Changing an antibody Fv against a Micrococcaceae N-acetyltransferase

A lysine on one of the target's helices stands out at this site, offering a positive charge beside a hydrophobic patch and a glycine-rich loop. The target is an N-acetyltransferase from Micrococcaceae, possibly a single domain of it, and the binder is an antibody Fv. Every structure and every shift in binding described here comes from computation, not measurement.

Target sequence: MSEDASTNVSMARRDDRKHYEGLVGVEPAVTITYLERPESVDFLHTETVEKFQGQGLATKLALFALADAVNRGKRIIPHCAFVADIVSSREEYEGKVDWPGTGA

Starting binder: VH: EVQLLESGGGLVQPGGSLRLSCAASGFTFSGHDMSWVRQAPGKGLELVSDIWKFGNEDATYYSDSVKDRFTISRDDSKNTLYLQMNSLRAEDTAVYYCTVNNVGRPEYWGQGTLVTVSS VL: DIQLTQSPSSLSASVGDRVTITCRASQSYPNDGDIVVHWYQQKPGKAPKLLIYRTSNLESGVPSRFSGSGSGTDFTLTISSLQPEDFATYYCQHNADLPSTFGGGTKVEIK

A model of the two together, with the target as the first chain:
């Protein structure tokens, strides 16, 4: 009971696995897969473990990943629809995003 | 034994300023998202502002009705959430609740503090 | 932003009736962060009280006549046999994305 109040969310880039990850305690909960290039990071896929969906974890990890990429001097290529939505709604990424070509 | 104690409400004239505080205890404050939610007399619940943690940083959101007039902030060393309210208007009259969320579960609401904006 | 639309805005029912309240989200992100909703009961002059969290989980101490269901963008709160103490306003909420938002509320009146 008191342990639930102290459960922490942690976030990291796992370059050996080509993804950002979020953990709830020690449990993997959310990932954002990426492709790193010299001048950009392609954000490819976001996946949240079913029991952790709908709790804001994907949004938090996307913000972490975007901040990390920008701090490393990278342009953002949002192939993932989830990441694309986040960057389009936020002014701090204006001018830092290379939108993928669209066949709609 | 989680406690949220709001303070700082009161009567203020239009155009005035007020700062709300929410003292928190019974949980690891720095790991939790916090919000201010208000309810005008006879009306529904309205989000005022969110502050969410990602890594060691915060993301904030303000409803359009308060943007550029209100500022949410937190002091993790004092386990306290703040709402600075400037340029207050009659429509800001409401009970203001402090809330905390633990991993996708709303855990606690304070009892609220009344803000009345009246000439 | 994810908006929540509740319906109906109000209803009247008799003790013993089955009552269903709906909450519809403006969008969802399947597999990336499908939303869940939380349901609150609020009586006049009191702070909201959590009934159901993450769509279908009954909060401790809440009577079993309350239940929640839904997926995608469509969610429901059901009261299987309405009791006199269930007169209140009910709200749905999500915190699946920033900002968190509330539905407009549903006022339940007992005949």
């Amino acid at each position: 009971m008191s342990e639930d109040a102290s459960t922490n969310v942690s976030m990291a880039r796992r370059d050996d696995r080509k993804h950002y990850e979020g953990l709830v305690g020690v449990e993997p909960a959310v990932t954002i897969t990426y492709l790193e290039r010299p001048e950009s990071v392609d954000f490819l896929h976001t996946e949240t473990v079913e029991k952790f969906q709908g709790q804001g974890l994907a949004t938090k990890l996307a913000l972490f990943a975007l901040a990390d990429a920008v701090n490393r001097g990278k342009r953002i290529i949002p192939h993932c629809a989830f990441v694309a939505d986040i960057v389009s709604s936020r002014e701090e990424y204006e001018g830092k995003v290379d939108w993928p070509g669209t066949g709609a | 034994e989680v406690q949220l104690l709001e303070s700082g409400g009161g009567l203020v004239q239009p155009g005035g300023s007020l700062r709300l505080s929410c003292a928190a205890s019974g949980f690891t404050f720095s790991g939790h998202d916090m919000s201010w939610v208000r309810q005008a007399p006879g009306k529904g619940l309205e989000l005022v502002s969110d502050i969410w943690k990602f890594g060691n940083e915060d993301a904030t959101y303000y409803s359009d009705s308060v943007k550029d007039r209100f500022t949410i902030s937190r002091d993790d060393s004092k386990n306290t959430l703040y709402l600075q309210m400037n340029s207050l208007r009659a429509e800001d009259t409401a009970v203001y609740y402090c809330t905390v969320n633990n991993v996708g579960r709303p855990e606690y609401w304070g009892q609220g503090t009344l803000v009345t904006v009246s000439s | 932003d994810i908006q929540l639309t509740q319906s109906p805005s109000s209803l009247s029912a008799s003790v013993g009736d089955r009552v269903t309240i709906t909450c519809r989200a403006s969008q969802s992100y399947p597999n990336d962060g499908d939303i869940v909703v939380h349901w609150y009961q609020q009586k006049p002059g009191k702070a909201p009280k959590l009934l159901i969290y993450r769509t279908s989980n009954l909060e401790s101490g809440v009577p079993s006549r309350f239940s929640g269901s839904g997926s995608g963008t469509d969610f429901t709160l059901t009261i299987s046999s309405l009791q006199p103490e269930d007169f209140a306003t009910y709200y749905c909420q999500h915190n699946a994305d920033l900002p968190s938002t509330f539905g407009g509320g549903t006022k339940v009146e007992i005949k």

Numbering is sequential along each chain. The lysine, target K60, begins in a salt bridge with heavy D33, with heavy W52 and F54 lying against it. The light chain meets target T48, the loop around target G54, and target F82. Each trial starts from the best design so far, called the parent sequence.

In trial 1, the heavy F54Q change greatly decreases the binder's predicted affinity. The phenylalanine in CDR-H2 rests on target K60, L63 and F64, whereas the glutamine variant cannot be placed reliably. A polar amide is probably a poor substitute for a ring on this hydrophobic patch.

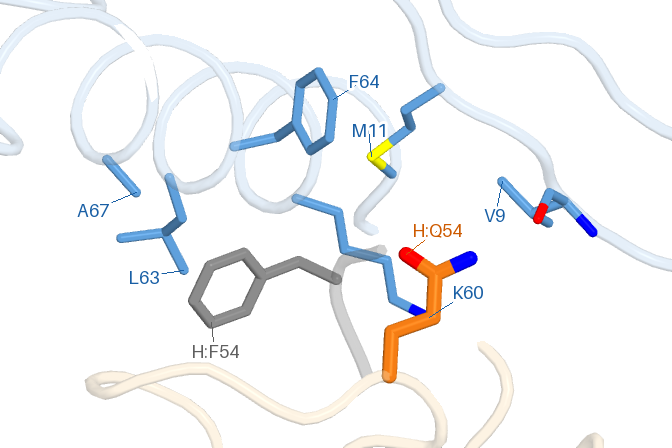
Heavy F54Q laid onto the parent's pose near target K60, L63 and F64, with the old side chain gray, the new one orange and target residues blue. These views use one predicted model apiece and draw its polar contacts as dashes; the text counts only contacts that most of the models share.

When trial 2 introduces heavy F27A + light Y29D + light V36Y, the modelled complex is weaker. Heavy position 27 has no lasting contact either way. Light Y36 extends the valine's contact with target G54 to Q53 and Q55, but light D29 gives up the tyrosine's packing on target F82 and D85 and its hydrogen bond to D85. That loss is a plausible cause, though the changes are not separated.

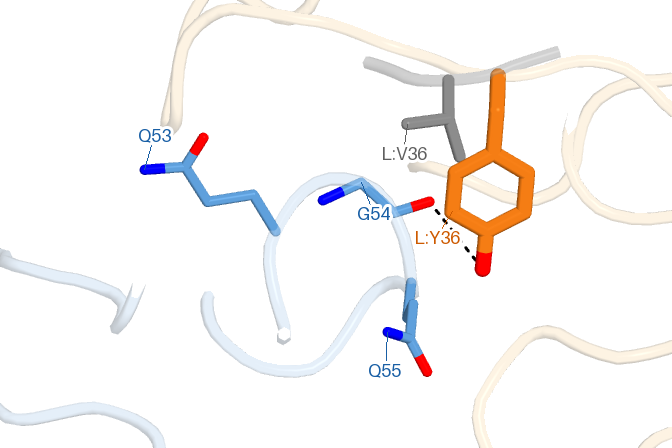
Light V36Y beside target Q53, G54 and Q55.

Assuming the binder acquires heavy F27Y in trial 3, the complex is expected to be about as stable as before. Neither ring holds on to the target from this CDR-H1 position, so the added hydroxyl appears to have little to offer.

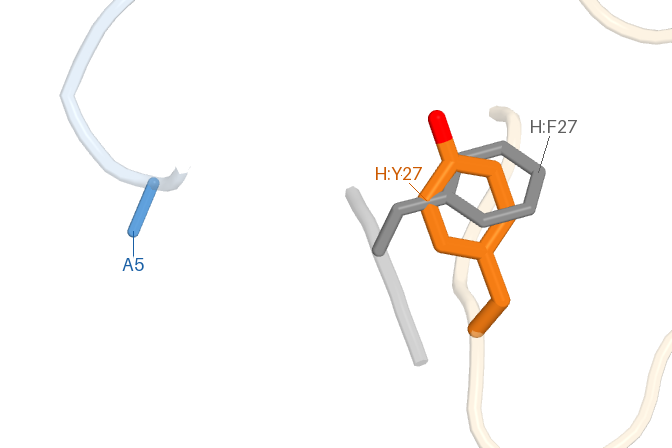
Heavy F27Y with target A5.

If light N31G + G33D + D34K is introduced, as in trial 4, the predicted verdict for binding is improvement. In CDR-L1, light position 31 loses its backbone hydrogen bond with target T48, but light D33 now bonds to T48 and the backbone of target G54, and lies against target Q53. Light K34, where the aspartate was only grazing, packs on target Q53 and pairs backbones with G54. Light Y29 loses its bond to target D85, while light D97 no longer sits near that like charge. The closer fit to the target loop may explain the gain, and the three changes enter the parent sequence together.

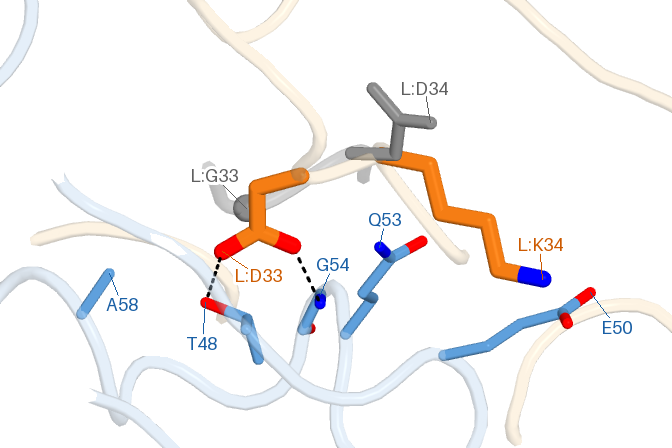
Light G33D + D34K beside target T48, Q53 and G54.

In trial 5, light P30M renders the binder neither more nor less potent in predicted binding. Proline and methionine both rest on target F82, which suggests that either nonpolar side chain serves.

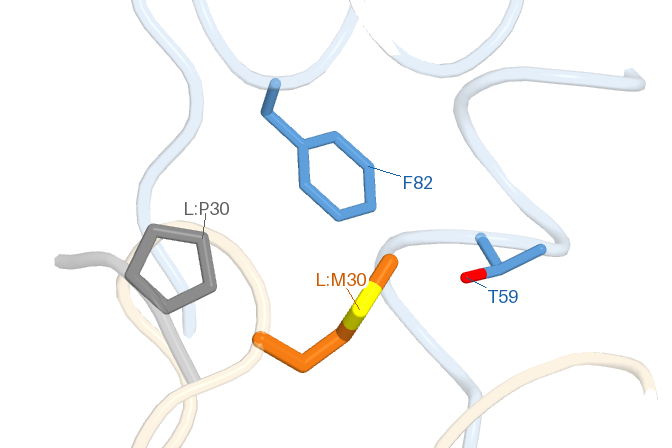
Light P30M near target T59 and F82, with the old binder laid onto the new pose.

In trial 6, heavy E57F + heavy G104N + light E59Q appears to impair modelled binding severely. In the parent, heavy E57 grazes target A67, heavy G104 grazes target Q55, and light E59 has no lasting contact. The variant has no dependable pose, so contacts cannot identify the cause.

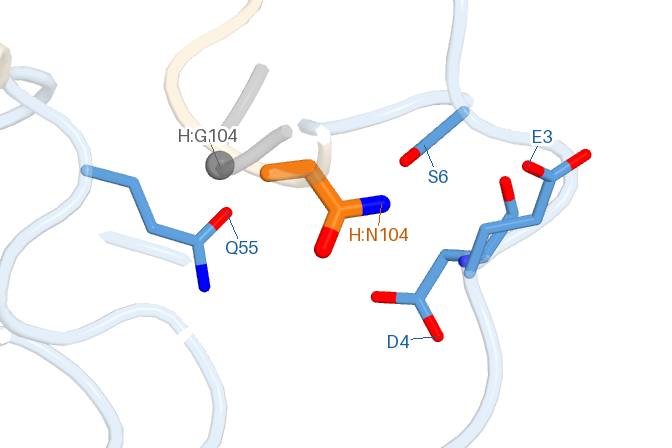
Heavy G104N laid onto the parent's pose near target D4, S6 and Q55.

In trial 7, the heavy G104N change alone hardly alters predicted affinity. This CDR-H3 position gains a hydrogen bond from its backbone to target Q55, and heavy V103 reaches target V24. Meanwhile heavy W52 leaves target T59 and heavy K53 loses its backbone bond to target K60, so gains and losses may cancel.

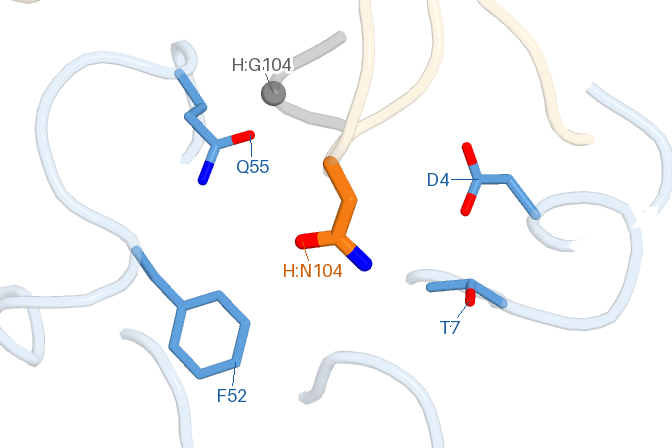
Heavy G104N near target T7, F52 and Q55, with the old binder laid onto the new pose.

When trial 8 introduces light A96V, the computed complex is essentially no different. Valine in CDR-L3 keeps the alanine's contact with target G54 and adds a backbone hydrogen bond to target T59, while light K34 loses its backbone pairing with target G54. The extra bulk seems tolerated without being useful.

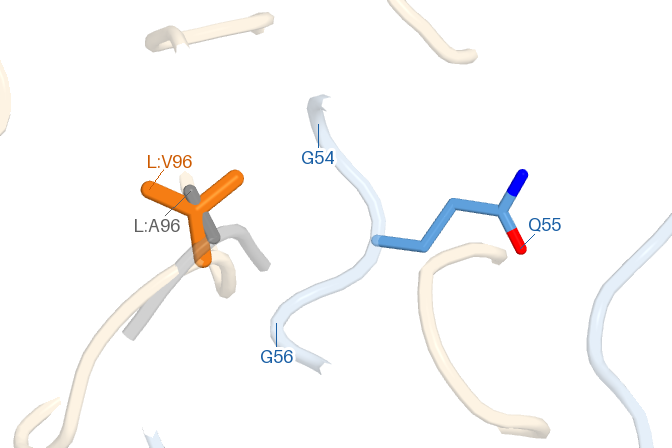
Light A96V beside target G54, Q55 and G56.

Assuming the binder acquires heavy G104L + light D32E + light A96L in trial 9, the complex is expected to be far less stable. The original residues lie by target Q55, Q53 and G54 respectively, with light D32 bonding through its backbone. The variant cannot be placed with confidence. Three larger side chains may crowd this loop, but none can be singled out.

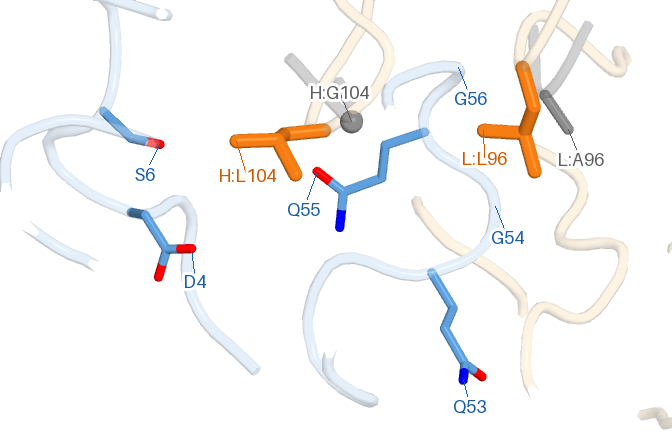
Light A96L + heavy G104L laid onto the parent's pose near target Q53, G54, Q55 and G56.

If heavy K53N is introduced, as in trial 10, the predicted verdict is severe impairment. The lysine's backbone bonds to target K60, whereas the asparagine keeps no contact. The binder shifts and heavy W52 leaves target G56, although new hydrogen bonds form elsewhere. Since the lost bond uses the backbone, the lysine side chain may act indirectly by supporting the shape of CDR-H2.

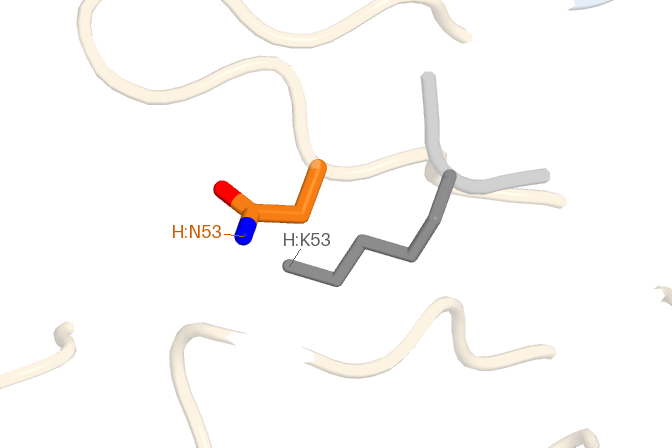
Heavy K53N, with no target residue close enough to be drawn.

In trial 11, heavy E57F renders the binder less potent in predicted binding. The ring settles on target F64 and A67, where the glutamate only brushed A67, but heavy W52 loses target G56. The new hydrophobic contact looks suitable, and the contacts do not fully explain the decline.

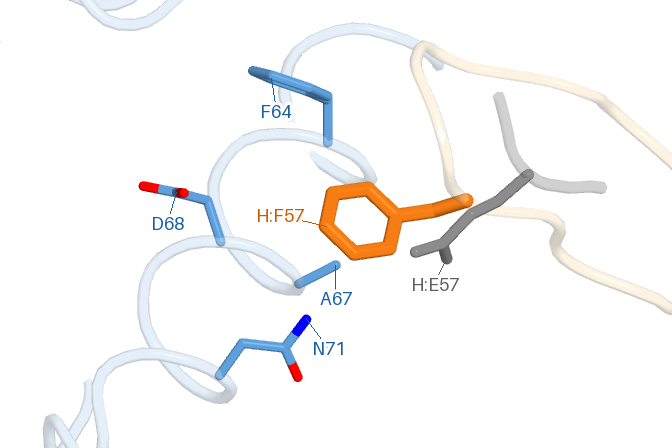
Heavy E57F beside target F64, A67, D68 and N71.

In trial 12, light Y29F appears to impair modelled binding severely. The tyrosine lies against target F82, and the phenylalanine variant has no reliable pose. Only a hydroxyl is removed, and it has no steady hydrogen bond to the target in this parent, so the contacts leave the result unexplained.

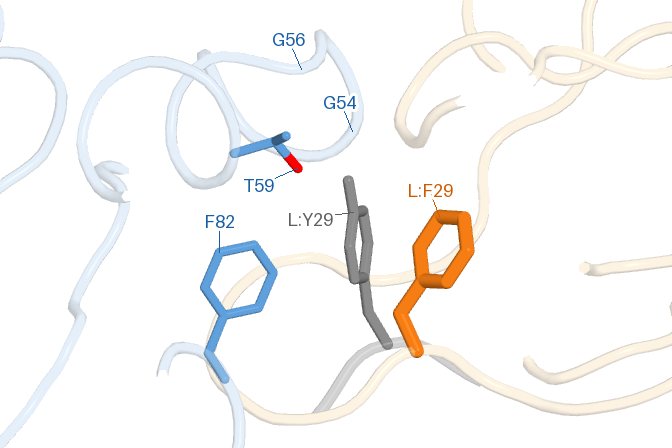
Light Y29F laid onto the parent's pose near target G54, G56, T59 and F82.

In trial 13, the heavy R105I change increases predicted affinity. The arginine in CDR-H3 only brushes target E3, and the isoleucine only brushes target Q55, but the whole binder shifts. Heavy S30 and G31 gain backbone hydrogen bonds to target N8, and G31 also pairs with target T7. Heavy D33 loses its salt bridge to target K60, and heavy W52 leaves target G56 and T59. The benefit probably comes from this new seating against the target's N-terminal segment. Heavy R105I joins the parent sequence.

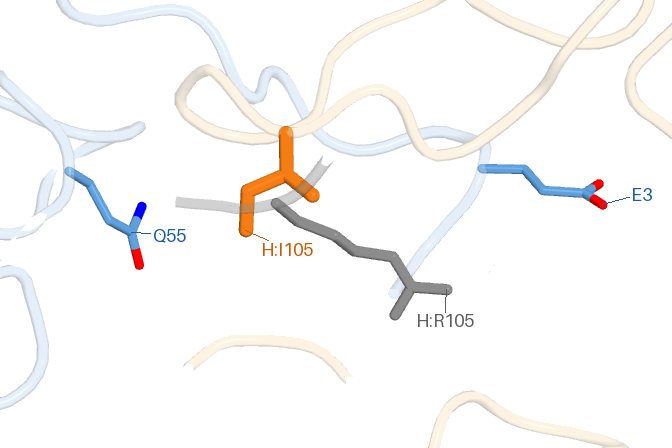
Heavy R105I with target E3 and Q55.

When trial 14 introduces heavy G104N into this parent, the modelled complex is weaker. The glycine has no lasting contact, whereas the asparagine hydrogen-bonds to target K60 and the backbone of target Q55. However, backbone bonds from heavy S30 and G31 to target N8, and from heavy V103 to target T7, disappear. A change that is neutral in trial 7 seems costly once there is an N-terminal grip to disturb.

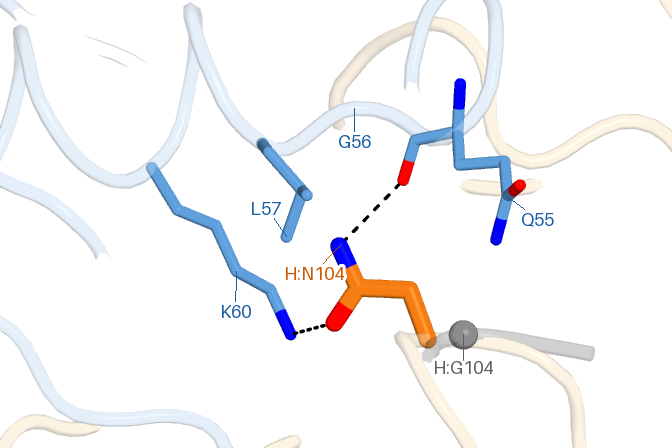
Heavy G104N beside target Q55, G56, L57 and K60.

Assuming the binder acquires heavy E57F + light Y29F + light A96V in trial 15, the complex is expected to be less stable. Heavy F57 gains target F64 and A67, and light V96 adds a backbone bond to target T59. Light F29 keeps target F82 and gains A58, but lacks the hydrogen bond to T59 that the tyrosine makes in this parent. The binder moves, restoring the salt bridge to target K60 but losing CDR-H1 backbone bonds to target T7 and N8, apparently a poor exchange.

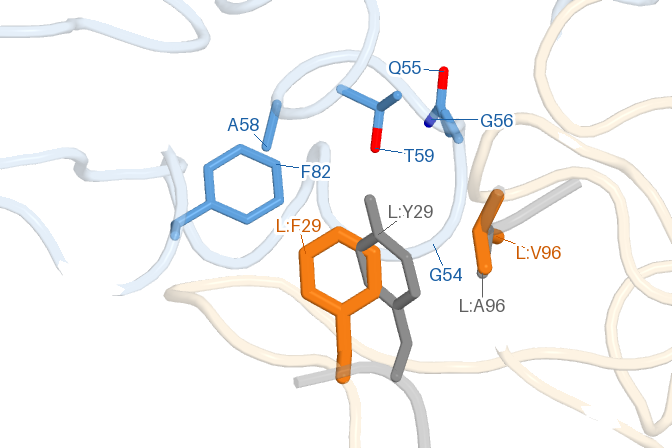
Light A96V + Y29F near target G54, A58, T59 and F82.

If heavy E57F + heavy G104N + light A96V is introduced, as in trial 16, the predicted verdict is severe impairment. Heavy F57 reaches target A67, heavy N104 bonds to target Q55 and K60, and light V96 stays on target G54. Again the binder shifts, regaining the salt bridge and losing CDR-H1 backbone bonds to target T7 and N8. That loss may contribute, though it does not explain why the decline exceeds that of trial 15.

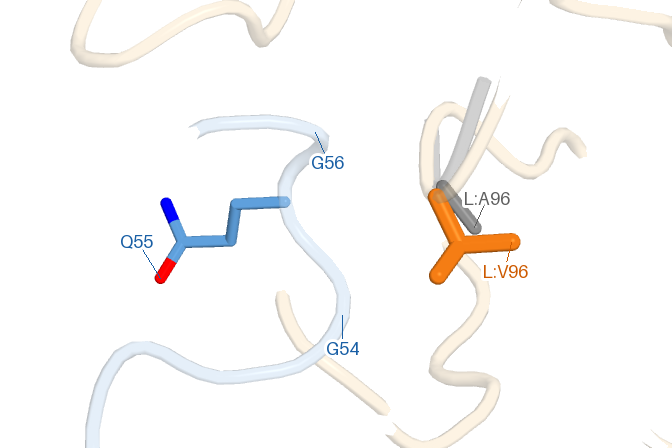
Light A96V beside target G54, Q55 and G56.

The best design overall comes from trial 13 and carries heavy R105I + light N31G + light G33D + light D34K. Its predicted binding is far better than that of the starting binder, with moderate confidence in the modelled interface.

Final binder: VH: EVQLLESGGGLVQPGGSLRLSCAASGFTFSGHDMSWVRQAPGKGLELVSDIWKFGNEDATYYSDSVKDRFTISRDDSKNTLYLQMNSLRAEDTAVYYCTVNNVGIPEYWGQGTLVTVSS VL: DIQLTQSPSSLSASVGDRVTITCRASQSYPGDDKIVVHWYQQKPGKAPKLLIYRTSNLESGVPSRFSGSGSGTDFTLTISSLQPEDFATYYCQHNADLPSTFGGGTKVEIK

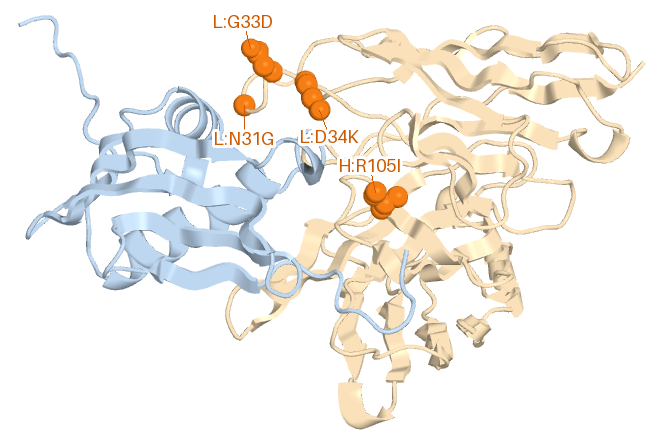
The whole final complex, with the target pale blue, the binder pale orange and side chains that differ from the start as orange spheres.

For this target, the predictions favor an aromatic ring at heavy 54 over target L63, F64 and A67, with lysine kept at heavy 53 and tryptophan at heavy 52 against target K60. They favor tyrosine at light 29, between target T59 and F82, and the CDR-L1 combination of G31, D33 and K34. In the final model, neighboring light D32 supplies the hydrogen bonds to target T48 and G54. They also favor backbone bonding from heavy S30, G31 and V103 to target T7 and N8, an arrangement seen with isoleucine at heavy 105 and best kept with glycine at heavy 104. Light 30 tolerates methionine and light 96 valine, without a predicted gain.

The predictions argue against glutamine at heavy 54, asparagine at heavy 53, phenylalanine at heavy 57 or light 29, and enlarging several side chains at once around the target's Q53 to G56 loop. Extra contacts, even the salt bridge to target K60, do not appear worth losing the hold on the N-terminal segment.